Engineer: A phenylalanine lies amid the mostly helical site on our target, with leucines beside it and charged residues around the rim. The target is uncharacterized protein ECU10_0060/ECU11_2080i from Encephalitozoon cuniculi, and the design is a 64-residue minibinder.

Target sequence: MRYLELGCISKTNKLFQKLQDLNPLLNIEIEAYSCKSSRRQRGRFVEKPLGYLLSALELRFPDYDFCGESWGSFRRKTLAEVLNEMTYSISTTHKNSDDVKEFVGFLEVILHRSVSLGGCEIFSYENRMGPFEDCLWYFSFLFFNKKQRRVVMLNAFMSRS

Starting binder: KKTEEELQIQLELADLVLELIEEYQKEKKEDPNLFTDADSEENYEKWKKSRVRILRAQAELRRQ

The predicted pose of the binder on its target:
Amino acid sequence: MRYLELGCISKTNKLFQKLQDLNPLLNIEIEAYSCKSSRRQRGRFVEKPLGYLLSALELRFPDYDFCGESWGSFRRKTLAEVLNEMTYSISTTHKNSDDVKEFVGFLEVILHRSVSLGGCEIFSYENRMGPFEDCLWYFSFLFFNKKQRRVVMLNAFMSRS
Amino acid sequence: KKTEEELQIQLELADLVLELIEEYQKEKKEDPNLFTDADSEENYEKWKKSRVRILRAQAELRRQ
Repeated sequence: MRYLELGCISKTNKLFQKLQDLNPLLNIEIEAYSCKSSRRQRGRFVEKPLGYLLSALELRFPDYDFCGESWGSFRRKTLAEVLNEMTYSISTTHKNSDDVKEFVGFLEVILHRSVSLGGCEIFSYENRMGPFEDCLWYFSFLFFNKKQRRVVMLNAFMSRS
Repeated sequence: KKTEEELQIQLELADLVLELIEEYQKEKKEDPNLFTDADSEENYEKWKKSRVRILRAQAELRRQ
């Protein structure tokens, strides 16, 4: 697995940085990864796409160990569920509902441009250990497209202080 | 009320969306099966209206 450089992602992350400069407790990012070789743990192949998801998390969070993680740390989602969960999470700390809806609409456009969503299996990483341990809310969504051999990961969290 | 900096970020978000939809529509003109609802004319017009609304809010703020 390695980072995949996409122009839309680079432009988006620059805007995310401006948003974070204005709102220092907010952390938000999107990255794309090219899927490559099989993952092994304790002499066993980790099944795909689980191996790809764990490798993407390790690339993004190199200070954390994901070798003990399994399918138990992930939930399969539909795109509609993802959009609703993003809206819900962001709304807990941002009370202008029109602004939240518009921002989630922006995220949806970025996702469509980063990966072919119609061919994706979508997963939520649901473990408050590690990078998401101490936050008011978070989400970590991984979009795997087998035909494109691509994972896109969208992470956001609001720090407590 | 929103600050000038907040409105400017919202404008830049809308401009990026419009740019991406335009690029996608050009790229996929020859293969209509690759279009999504996010790339639709309807969504493009929605974001154009949002941009106008943001520009009006910036103008109102500057009059204060």

How do they meet?

Analyst: All structures and binding outcomes here are computed, not measured. The binder's first helix lies across that phenylalanine, Phe106, and the target's Leu15 and Val109. A binder loop reaches target His112, and the second helix covers target Glu102. Each trial alters the reference, meaning the best design so far, and is compared with it.

Engineer: Take p.Gln10Arg with p.Glu27Asp, both in the first helix. Gln10 hydrogen-bonds to target Asp99, and Glu27 forms a salt bridge with target Arg113. What happens?

Analyst: The pair is predicted to diminish binding, so the start remains the reference. Arg10 bridges to target Asp99 and Glu102, but the shorter Asp27 hardly reaches Arg113, and binder Lys2 loses its bridge to Asp99. Those losses may outweigh the new pairing, though neither replacement is isolated.

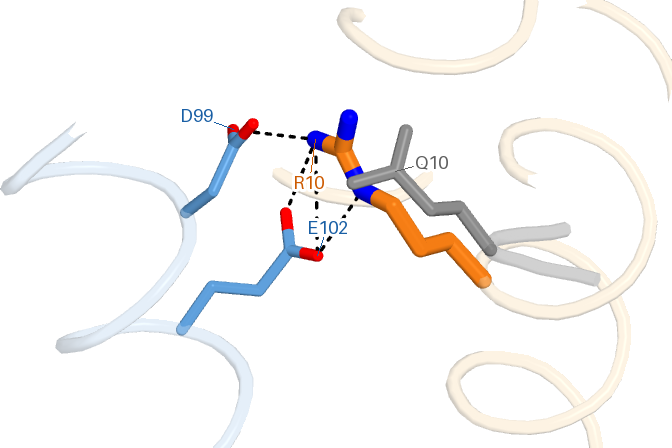
The replacement p.Gln10Arg beside target Asp99 and Glu102, with the old side chain gray, the new one orange and target residues blue. Each close-up shows one of several predicted models, with close polar atoms joined by dashes; a bond that most other predictions lack is treated as absent in the text.

Engineer: In the second helix, Trp47 rests against target Glu102, Gly105 and Phe106. What does p.Trp47Asn do?

Analyst: Predicted binding is about the same, and the reference stays. Asn47 only grazes target Phe106 and Val109, while binder Ala14 gains contact with Phe106. Small adjustments like this may compensate for the missing ring.

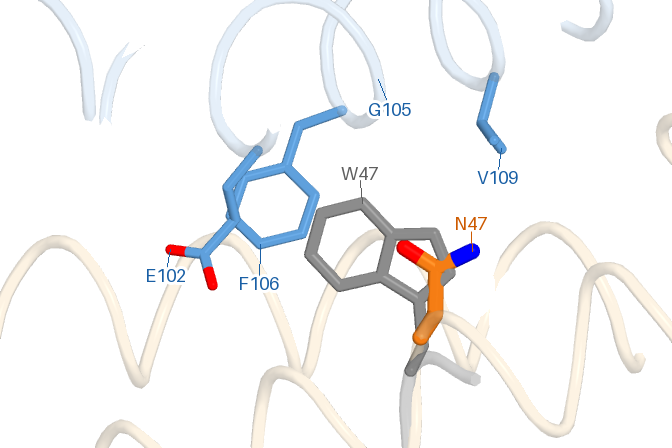
The replacement p.Trp47Asn with target Glu102, Gly105, Phe106 and Val109.

Engineer: And p.Leu16Phe with p.Glu27Trp? In the first helix, Leu16 touches target Lys11, Leu15 and Phe106, while Glu27 pairs with target Arg113.

Analyst: That is a large predicted loss, and neither is kept. The binder cannot be placed reliably, so there are no contacts to explain it. Crowding by the larger rings or removal of the salt bridge could contribute.

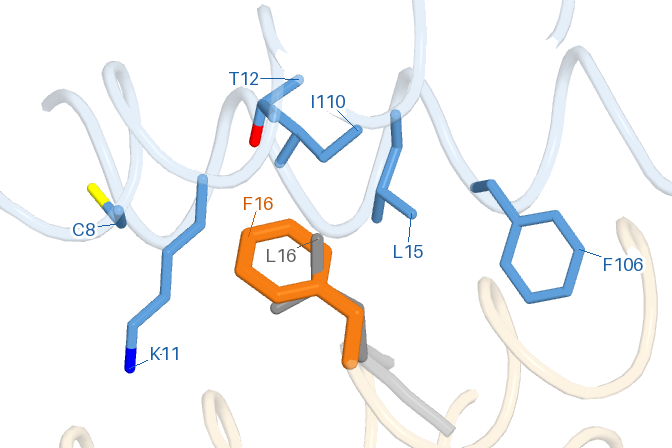
The replacement p.Leu16Phe among target residues including Lys11, Leu15 and Phe106.

Engineer: What about p.Glu6Tyr with p.Leu13Asp, in the same helix? Glu6 skims target Leu22, and Leu13 nestles against target Leu15, Phe103 and Phe106.

Analyst: Expected binding hardly changes, so the reference holds. Tyr6 meets target Leu19, while Asp13 keeps only Phe106. A carboxylate usually suits such nonpolar surroundings poorly, so either the tyrosine compensates or position 13 is tolerant.

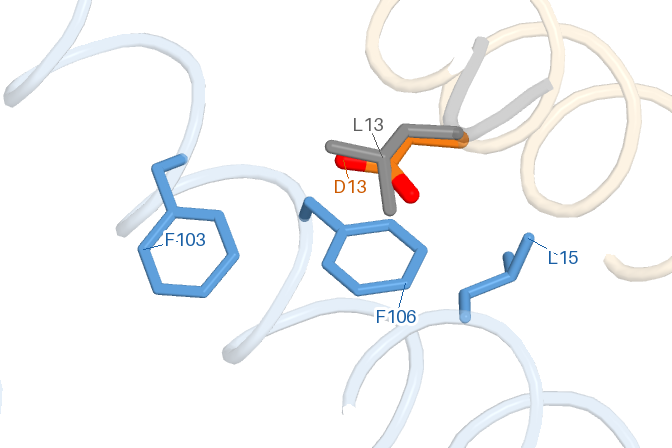
The replacement p.Leu13Asp with target Leu15, Phe103 and Phe106.

Engineer: Suppose that leucine, with the same neighbours, changes alone, as p.Leu13Met.

Analyst: This is a slightly better predicted binder and becomes the reference. Met13 lies against target Phe103 and Phe106. Its flexible, sulfur-containing side chain may fit the rings a little more comfortably, but no new contact explains the difference.

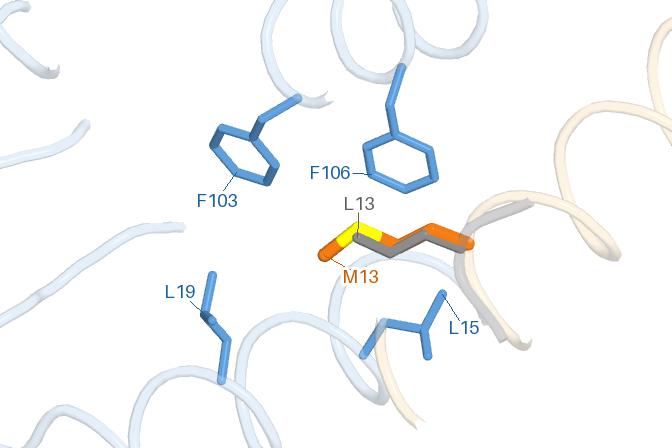
The replacement p.Leu13Met near target Leu15, Leu19, Phe103 and Phe106.

Engineer: With Met13 in place, how do p.Ile9Glu and p.Tyr24Gln fare? Along the first helix, Ile9 touches target Lys18, Leu19 and Leu22, and Tyr24 leans on target Arg113.

Analyst: The prediction is essentially level, and neither is carried forward. Glu9 retains Lys18 and Leu19, and Gln24 scarcely reaches Arg113. Binder Glu23 gains a salt bridge to that arginine, perhaps offsetting the reduced packing.

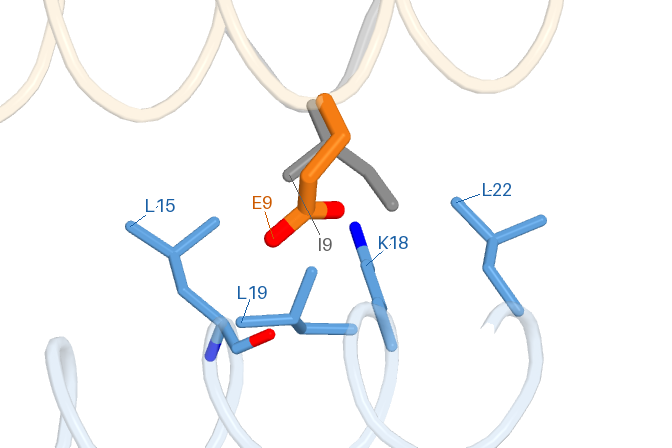
The replacement p.Ile9Glu with target Leu15, Lys18, Leu19 and Leu22.

Engineer: Also in that helix, Glu6 now contacts target Leu22, and Leu20 sits against target Cys8 and Arg113. What comes of p.Glu6Gln with p.Leu20Tyr?

Analyst: No clear change in predicted binding, so the reference stands. Gln6 only brushes Leu22. Tyr20 hydrogen-bonds to the backbone of Cys8 and adds target Val109 and Ile110 to its neighbours, but binder Ala38 loses target Glu108 and Val109. Contact gained in one place may be paid for in another.

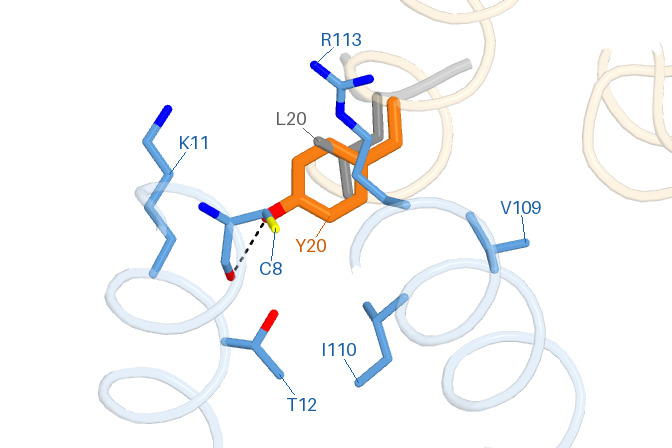
The replacement p.Leu20Tyr among target residues including Cys8, Val109, Ile110 and Arg113.

Engineer: Consider p.Glu12Leu with p.Arg53Tyr. Glu12, in the first helix, touches target Leu15 and bridges to target Lys18. Arg53, in the second, bridges to target Glu102.

Analyst: This is expected to be a far weaker binder and is set aside. Leu12 touches Lys18 without pairing with its charge, Tyr53 has no lasting target contact, and the binder shifts on the site. The lost salt bridges may help hold the helices in register, though the trial cannot say which replacement matters more.

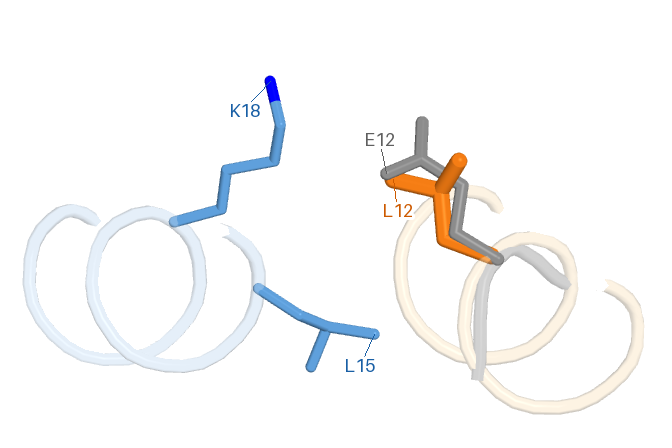
The replacement p.Glu12Leu beside target Leu15 and Lys18.

Engineer: What of p.Gln10Met alone, at the first-helix glutamine that hydrogen-bonds to target Asp99?

Analyst: Predicted binding stays much the same, as does the reference. Met10 makes only glancing contact with target Asp99 and Glu102, while binder Asp39 gains a bridge to target Arg113. The glutamine's hydrogen bond appears dispensable.

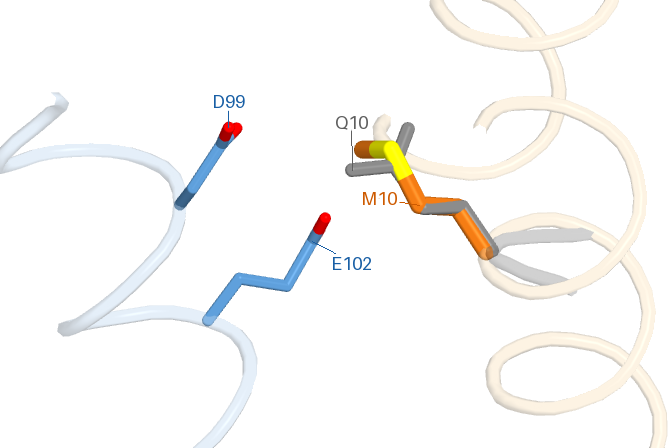
The replacement p.Gln10Met with target Asp99 and Glu102.

Engineer: In the binder's loop, Phe35 has no persistent target contact and Asp39 just grazes target His112. How about p.Phe35Glu with p.Asp39Leu?

Analyst: Together they are predicted to boost binding, and both enter the reference. Leu39 lies against target His112 and Arg113, and the backbone of binder Leu20 gains a hydrogen bond to Arg113. Leucine plausibly suits the histidine ring and the arginine's hydrocarbon stem. Glu35 has no settled target partner, but a contribution from it cannot be excluded.

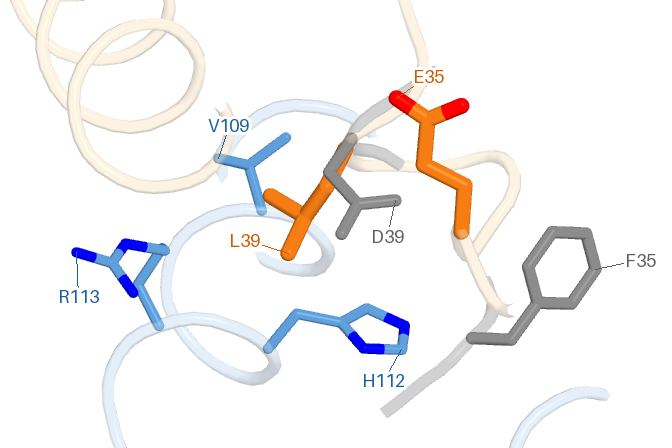
The replacements p.Asp39Leu and p.Phe35Glu with target Val109, His112 and Arg113.

Engineer: From there, take p.Tyr24His and p.Ser50Ile. Tyr24 rests on target Arg113, and Ser50, in the second helix, hydrogen-bonds to target Glu102.

Analyst: The result is a predicted gain, and this becomes the reference. His24 stays against Arg113, while Ile50 trades the hydrogen bond for packing against Glu102. Binder Glu35 now hydrogen-bonds to target Ser116 and the backbone of Gly118. The smaller ring may let the loop settle, or isoleucine may cover the glutamate's stem better, so the credit belongs to the pair.

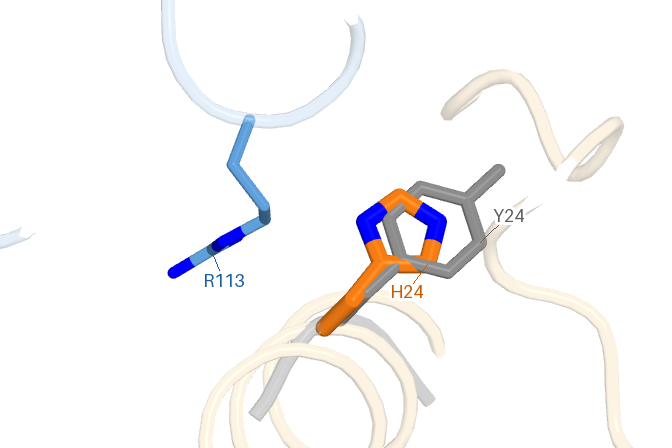
The replacement p.Tyr24His beside target Arg113.

Engineer: Trp47 still covers target Glu102, Gly105 and Phe106. What does p.Trp47Val give?

Analyst: A comparable predicted binder, so the reference keeps tryptophan. Val47 touches only Phe106, and binder Ala14 again gains contact with that ring. Taken with the asparagine variant, this suggests that position 47 does not need a large aromatic side chain.

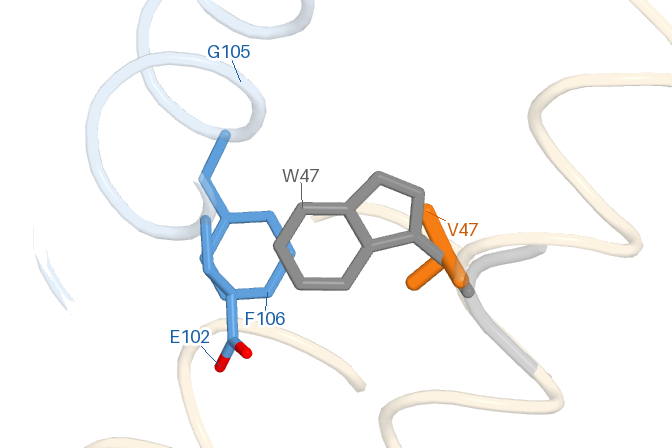
The replacement p.Trp47Val with target Glu102, Gly105 and Phe106.

Engineer: And p.Met13Ser with p.Glu35Thr? Met13 now contacts target Leu15, Phe103 and Phe106, and Glu35 has its hydrogen bonds to target Ser116 and Gly118.

Analyst: Binding is predicted to be about unchanged, and neither is adopted. Ser13 retains only Phe106, and Thr35 makes no lasting target contact, while binder Thr36 picks up target His112. The contacts do not readily explain this tolerance, which argues against the Glu35 hydrogen bonds being essential.

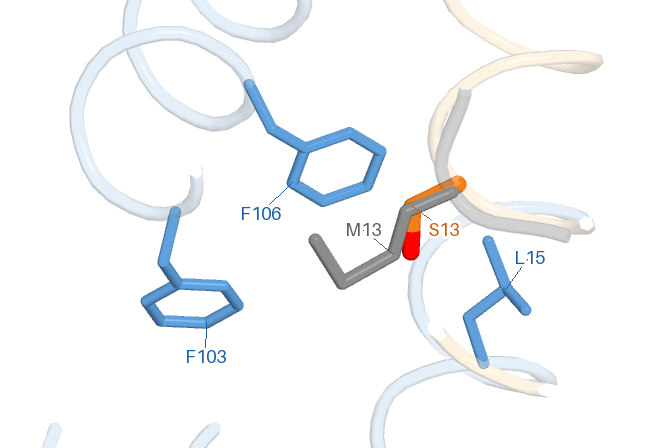
The replacement p.Met13Ser near target Leu15, Phe103 and Phe106.

Engineer: His24 lies on target Arg113, while Glu41, in the second helix, has no regular target partner. What follows from p.His24Phe with p.Glu41Asp?

Analyst: It is a poorer predicted binder, so the reference is retained. Phe24 still meets Arg113, and Asp41 stays out of steady contact. Binder Glu35 loses its hydrogen bonds, and Thr36 takes over from Asp37 against target His112. Since Thr35 forgoes those bonds at no evident cost, their loss is an incomplete explanation. Position 24 may prefer a polar group, or aspartate may destabilize the second helix.

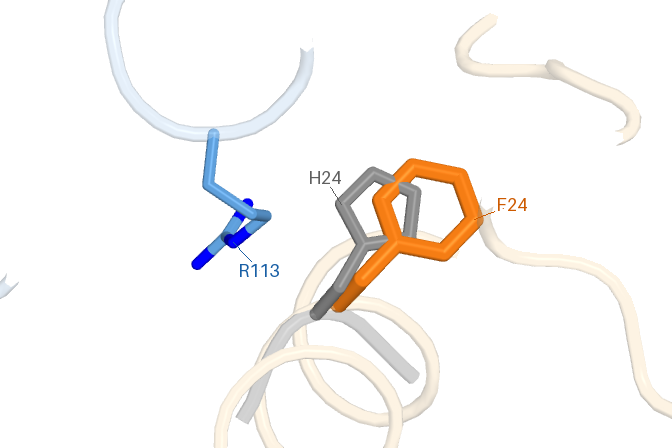
The replacement p.His24Phe beside target Arg113.

Engineer: How does p.Met13Ile fare, given methionine's contacts with target Leu15, Phe103 and Phe106?

Analyst: There is little predicted difference, and Met13 stays. Ile13 keeps both phenylalanines but not Leu15. Every side chain tried here touches Phe106, and the position seems to accept quite varied chemistry.

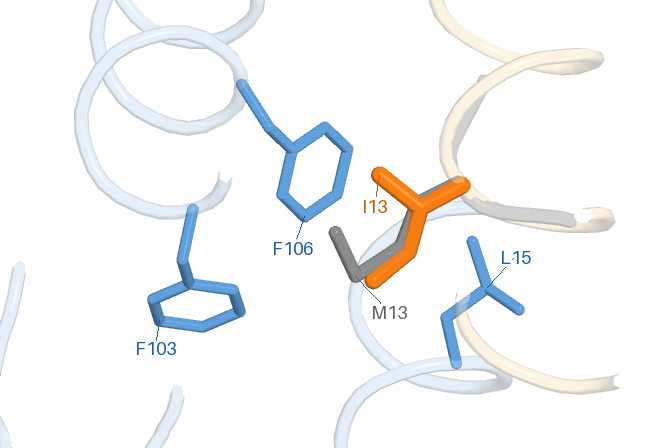
The replacement p.Met13Ile with target Leu15, Phe103 and Phe106.

Engineer: Which design is best overall?

Analyst: The one carrying p.Leu13Met, p.Tyr24His, p.Phe35Glu, p.Asp39Leu and p.Ser50Ile. It is expected to be a far stronger binder than the start, and its interface is modelled with confidence.

Final binder: KKTEEELQIQLEMADLVLELIEEHQKEKKEDPNLETDALSEENYEKWKKIRVRILRAQAELRRQ

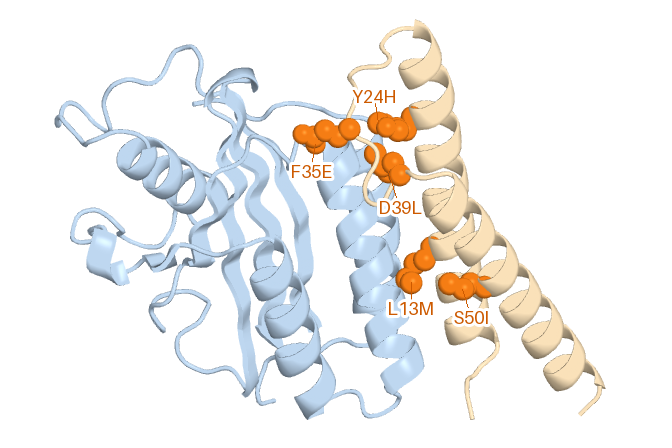
The whole final complex, with the target pale blue, the binder pale orange and side chains that differ from the start as orange spheres.

Engineer: So what does this target want from a binder?

Analyst: The predictions favor a nonpolar helical face bordered by complementary charges. Binder Ile9, Met13, Leu16, Val17 and Leu20 cover the target surface around Leu15, Leu19, Phe106 and Val109. At the edges, binder Glu12, Glu27 and Arg53 pair with target Lys18, Arg113 and Glu102, respectively.

They also favor leucine at binder position 39, against target His112 and Arg113, together with glutamate at 35. Histidine at 24 is favored together with isoleucine at 50. Methionine has a slight edge over leucine at 13, but that position is forgiving, as is 47.

The changes to avoid are those that disturb the salt bridges from binder positions 12, 27 and 53, or put phenylalanine at 16 or 24. Each of those cautions rests on paired replacements, so the individual causes remain uncertain.